Fitting a nanobody to a gammaproteobacterial ABC transporter ATP-binding protein

How does a binder grip a surface where greasy side chains lie beside charged groups and exposed backbone? Nonpolar patches call for close packing, while polar groups need partners to replace the water they lose. That is the problem at this site on an ABC transporter ATP-binding protein from Gammaproteobacteria, and the binder facing it is a nanobody. Every structure and effect described here comes from computer prediction rather than measurement.

The target sequence is: MDATSNSIVQAQGLEKRIDGPSGPLDILRGITLAVAPGESVAILGASGSGKSTLLGLLAGLDAPSAGEVRLLGENIGQLDEDGRAALRAGSVGFVFQSFQLLPALTALENVVLPLELNPAHDGLASTAITARAREALDQVGLAARAAHYPYQLSGGEQQRVAIARAIVDRPAVLFADEPTGNLDADTGTRIIDLLFRLAGSGDAGTGAAMVLVTHDPALAERCDRVIHLQDGILA

The starting nanobody is: QVQLQESGGGLVQAGGSLRLSCAASGSIDDFFKIGWYRQAPGKQRELVAVIYNRKPVYADSVKGRFTISRDNAKNTVYLQMDSLRPEDTAVYYCNAALIGGGVYNYWGQGTQVTVSS

Predicted starting complex, target first:
């Protein structure tokens, strides 16, 4: 037997360059970091620091210019886009600043989608999948709003749907990109409390690791660890 | 504890075929991934073909030539290798992984595949 239990997310010497208006632009300049199972880590940085770019690379949504990312123990540089999507299905969840709900789908249908896209569930009846999605909506306090479309929901309600969607398949890791950036302070506080409760190791939580990108130091302090990002370099 | 037992390696001429088998001691539906990696002399271990949650994923170098499949009744994963080339020469390892409080990897002992000109 050869079992190892190290990092859920790992980056080694990670670089990202893009073409900018004034020529090539180095967004990330050699990032090395690791996230343990069940650990919450904040990546704290100002606008333009590269924090959203870093999150996208760690989650396998974009390819680095150099260096290596391991997600769930797998070197994702050895996978094409279909392979990275297969790796993420059922194991990775996302919460975005702009919610990213599909406007043509109800709250319930948005939460169902990750379950339908995960091939591990191909043998389940649609009623069983729907029941799991309703349960996730109940966890975020929106059982009564299951049939509403995103335009009928407040920003806070939309983010609650997004959290339900992110956790419905009980992922091993959550990536959160400025999850309160489009919310007022009171609503944002409630959303963060909910996110940490549902992702954490308590009775209601999934025990997921979390990588949280933010410019807000108070939010970053809620995580087990804070990593500072400035001009594409960890500080 | 998961045990993986490989078989089917050997010597074959270029253009030929081999079928590798990996028998698992438990249900293969329980694994987050199961499949094959290989390591040629002086090179790092690389992904060949893996099933993630029932979806097969292949390295670019083997697409169209290798096929991964599984037999749930026998708890066995197969790698059908067709149109073999000398650069496919390597030790082939079966790998399975579970996710719990972390990622737990299990490896077979490896089976040698040698492709002659």

Residues are numbered sequentially along each chain, not by an antibody scheme. The site includes a hydrophobic patch around target L72, A86 and L87, and the acidic E74 and D80. Every swap is made in the binder, on the best design so far, called the incumbent.

The first variant combines R54K in CDR2 with G101K in CDR3. Binder R54 grazes target P119 and A120, and G101 grazes target P37. Is this variant predicted to bind worse than the start?

Result: No, better, and it becomes the incumbent. Each lysine keeps the light contacts of its predecessor, so the contacts do not explain the gain, and neither swap can be credited alone.

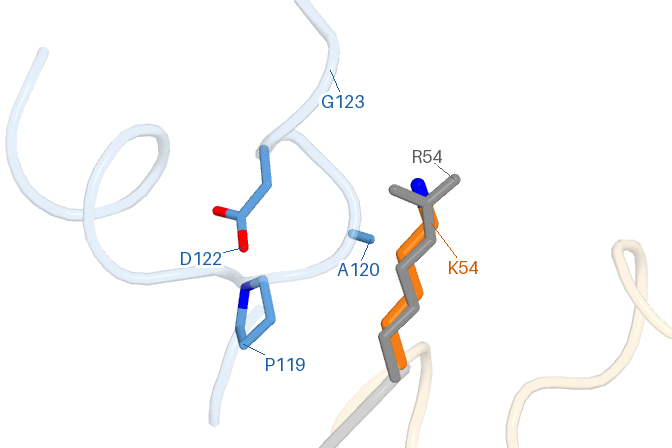
R54K near target P119 and A120, with the old side chain in gray, the new one in orange and target residues in blue. The close-ups each come from a single predicted structure, whose polar contacts are dashed; the description keeps to bonds found in a majority of the models.

Binder I99, in CDR3, rests against target A172. What is the predicted net effect of I99L on binding?

Result: A net gain, and the swap is kept. L99 still meets A172 and also reaches target S91. Leucine branches farther from the backbone than isoleucine, which may let the same nonpolar bulk fit this spot more closely.

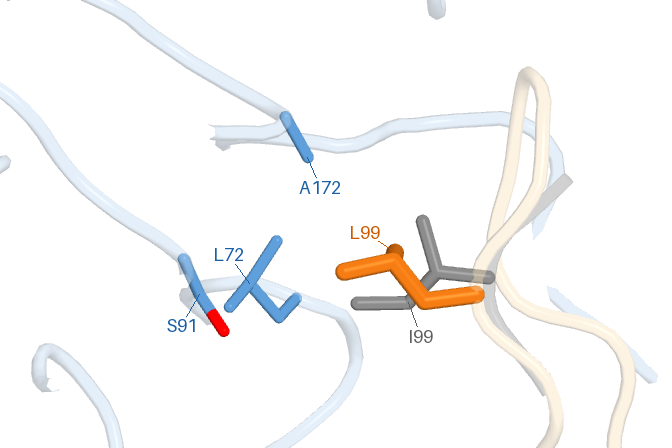
I99L with target L72, S91 and A172.

Binder I34, in CDR1, has no lasting contact with the target. Is complex formation predicted to be favoured or disfavoured by I34V?

Result: Favoured, so V34 joins K54, K101 and L99 in the incumbent. Valine makes no steady contact either. Any benefit is presumably indirect, perhaps through the seating of nearby binder F32 and K33.

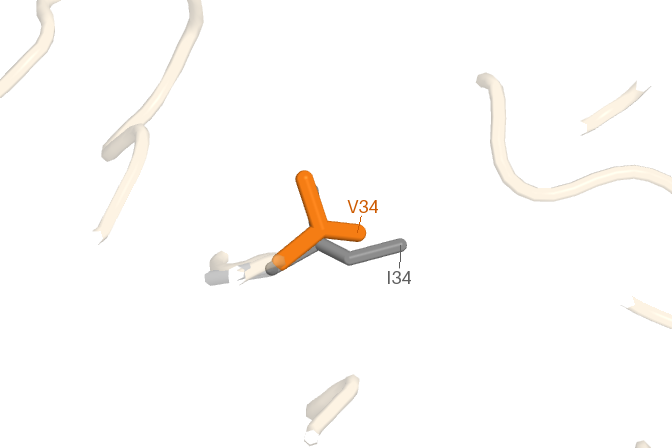
I34V, with no target residue close enough to be drawn.

Now take F32Y with Y52N. Binder F32, in CDR1, lies against target L72 and L87. Binder Y52, in CDR2, hydrogen-bonds to target E74 and presses on E74, A86 and L87. Is this variant expected to outperform the incumbent?

Result: No, it underperforms badly, and no reliable bound arrangement emerges. Tyrosine may bring an unwelcome hydroxyl to the leucines, and asparagine lacks the reach and surface of a ring. Either swap, or both, could be responsible.

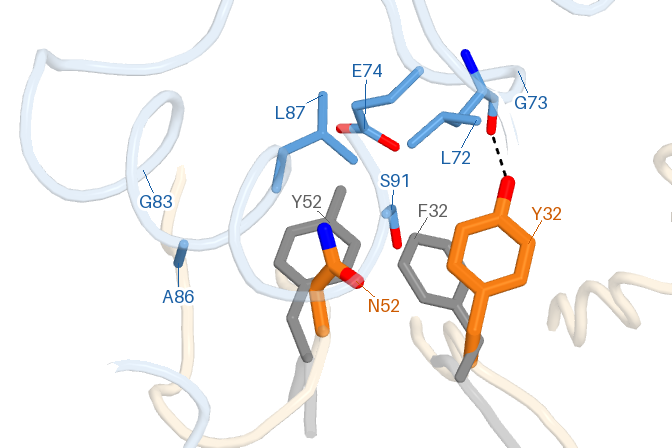
F32Y and Y52N among target L72, E74, A86 and L87.

F32L on its own puts an aliphatic side chain where the binder's ring meets target L72 and L87. Is it predicted to bind worse than the incumbent?

Result: Yes, far worse, and the nanobody cannot be placed with confidence. Here the loss belongs to a single swap. Since leucine is also hydrophobic, the patch probably needs the size and flat face of phenylalanine.

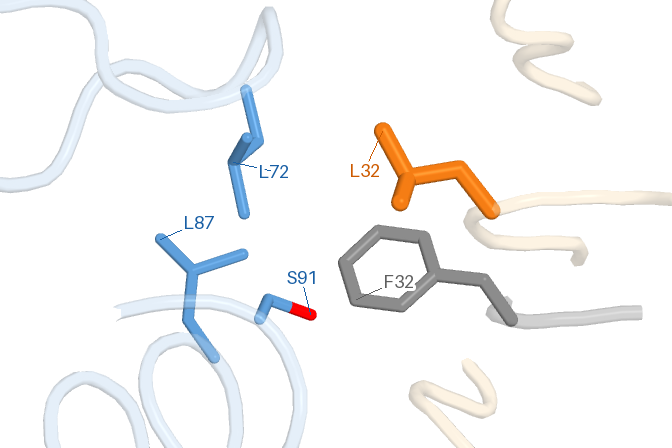
F32L with target L72, L87 and S91.

Another variant pairs F32L with Y106K. Binder F32 covers the same target leucines, while Y106, in CDR3, only brushes target M1. What net effect on binding is predicted?

Result: A large net loss, again without a dependable model of the complex. F32L does comparable damage alone, so all we learn about K106 is that it offers no rescue.

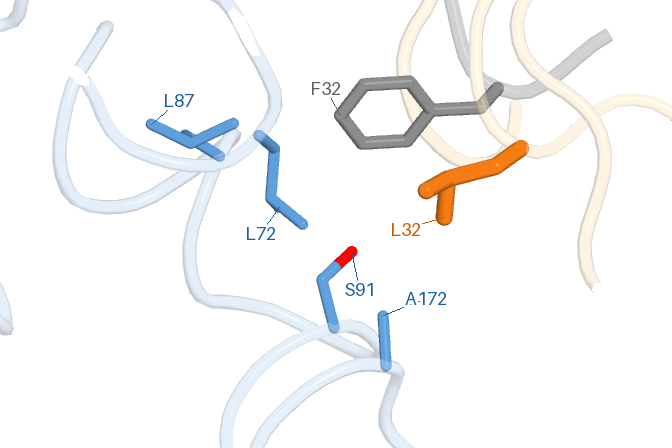
F32L, one swap of this pair, with target L72, L87, S91 and A172.

Consider K33V with K54L. Binder K33 forms a salt bridge with target E74, and in the incumbent K54 has settled against target P119 and A120. Does the prediction favour or disfavour complex formation with these swaps?

Result: It strongly disfavours it, leaving the binder's position uncertain. Valine cannot pair with the E74 carboxylate, which is a plausible cause, but K54L removes another positive charge and may share the blame.

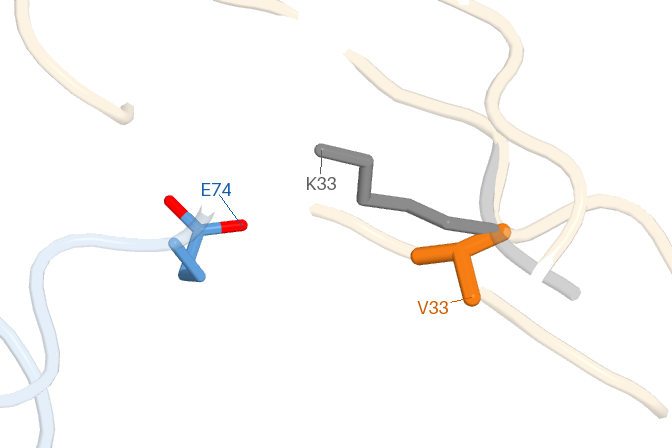
K33V near target E74, with the variant laid onto the earlier design's pose.

In the incumbent, binder K101 lightly touches target I8, P37, G38, S201 and G207. Is the K101S variant expected to outperform it?

Result: No, it underperforms. Serine still skims I8, P37 and G38 but no longer reaches S201 or G207. Lysine's length, or perhaps its charge, seems useful even at this loosely held edge.

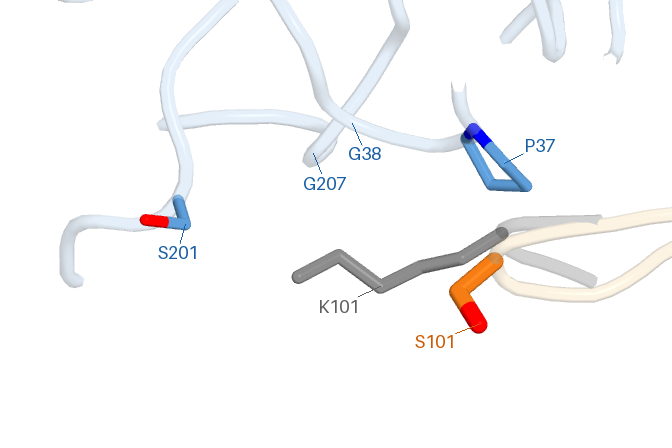
K101S with target P37, G38, S201 and G207.

Y52K and K54W together alter CDR2, where binder Y52 engages target E74, A86 and L87, and K54 leans on target P119 and A120. Is this variant predicted to bind worse than the incumbent?

Result: Yes, much worse, with no trustworthy placement on the target. Lysine could in principle pair with E74, but it has no ring to cover A86 and L87. Tryptophan may also be too bulky at 54, and the two effects cannot be separated.

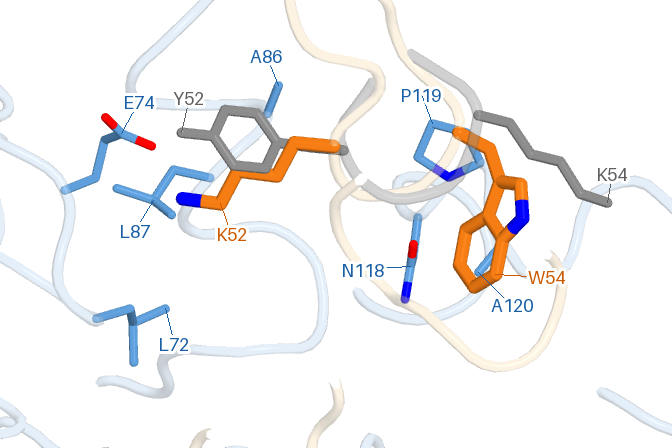
Y52K and K54W near target E74, A86, L87, P119 and A120, with the variant laid onto the earlier design's pose.

Binder D29, in CDR1, makes no steady contact with the target. What does D29S do to predicted binding?

Result: It has essentially no net effect, and the incumbent keeps D29. Serine also stays clear of the target, so the charge here appears to matter little.

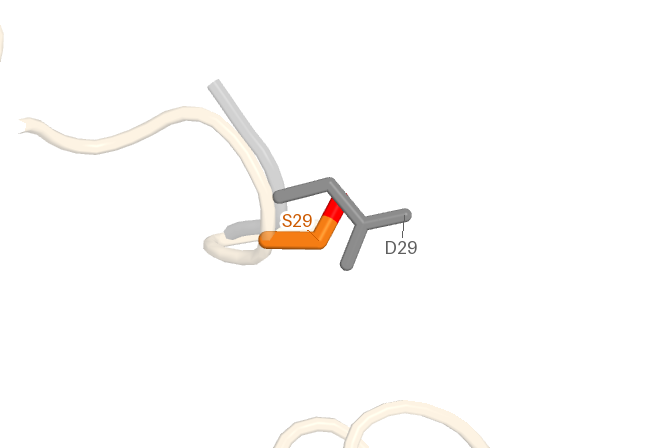
D29S, with no target residue near enough to be drawn.

F32L with Y52E replaces the binder ring on target L72 and L87 and the one on target E74, A86 and L87. Is the modelled complex favoured or disfavoured?

Result: Heavily disfavoured, and no convincing bound structure is found. Glutamate would be expected to repel E74, but F32L is enough to cause such a loss, so the cost of Y52E itself is unknown.

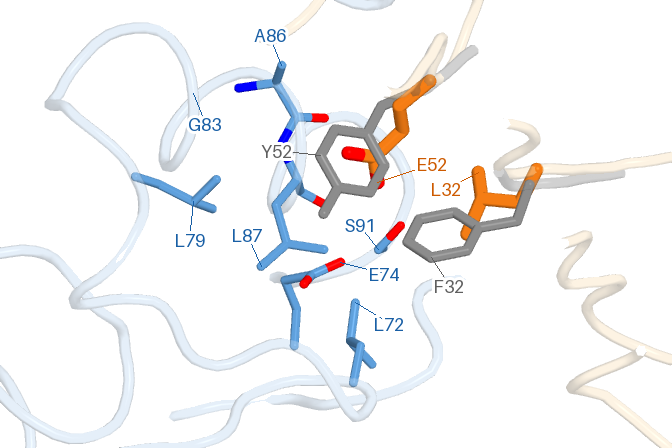
Y52E and F32L near target L72, E74, A86 and L87, with the variant laid onto the earlier design's pose.

Binder L99 sits against target S91 and A172. Is L99F predicted to outperform the incumbent?

Result: No, it falls far short, and how it would dock is unclear. With leucine ahead of both isoleucine and phenylalanine, this spot seems to select for shape, and a rigid ring may be too large for it.

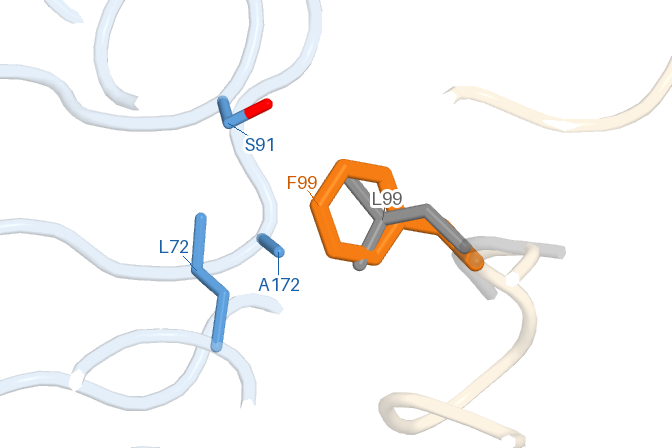
L99F with target L72, S91 and A172.

Binder N53, in CDR2, hydrogen-bonds to the backbone of target A89 and contacts target A120. Is N53F expected to bind worse than the incumbent?

Result: Yes, far worse. F53 lies against target G90 and A120, its backbone hydrogen-bonds to that of A120, and binder L99 gains contact with target L72. However, the bond to A89 is gone, and binder F32 loses target L87. The new contacts apparently cannot make up for those lost.

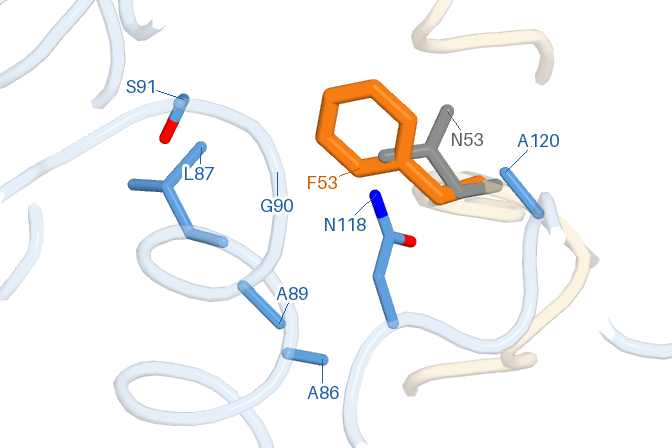
N53F with target L87, A89, G90 and A120.

K33R changes the binder side chain that forms a salt bridge with target E74. What net effect on binding is predicted?

Result: None to speak of, and K33 stays. Arginine keeps the salt bridge, which suggests that either long, positive side chain can serve.

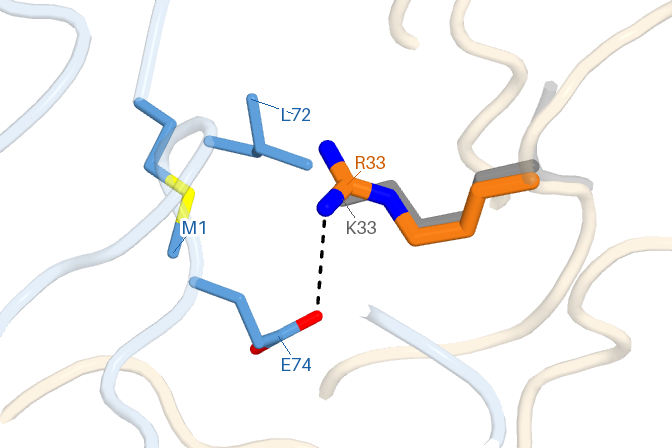
K33R with target M1, L72 and E74.

The best design overall carries I34V, R54K, I99L and G101K. It is predicted to bind far better than the start, though its modelled interface is only moderately certain.

Its sequence is: QVQLQESGGGLVQAGGSLRLSCAASGSIDDFFKVGWYRQAPGKQRELVAVIYNKKPVYADSVKGRFTISRDNAKNTVYLQMDSLRPEDTAVYYCNAALLGKGVYNYWGQGTQVTVSS

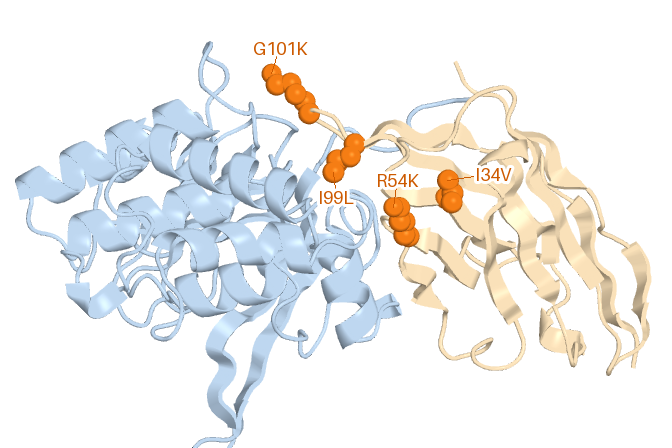
The whole final complex, with the target in pale blue, the binder in pale orange and side chains that differ from the start as orange spheres.

What, then, does this target want? The predictions favour phenylalanine at binder position 32 against target L72 and L87, leucine at 99 against S91 and A172, and asparagine at 53 for the backbone of A89. Target E74 is met by lysine or arginine at 33 and by hydrogen bonds from binder Y37 and Y52. Y52 also covers the hydrophobic patch and looks worth keeping, although it is never changed alone.

The models further favour lysine over serine at 101 and valine at 34, while the evidence for lysine at 54 comes only from paired swaps. Untested contacts complete the interface, including binder K63 with target D80, L47 with Q78, and V103 with L72. On these predictions, avoid shrinking F32 to leucine or putting phenylalanine at 53 or 99, and be wary of taking away the partners of E74.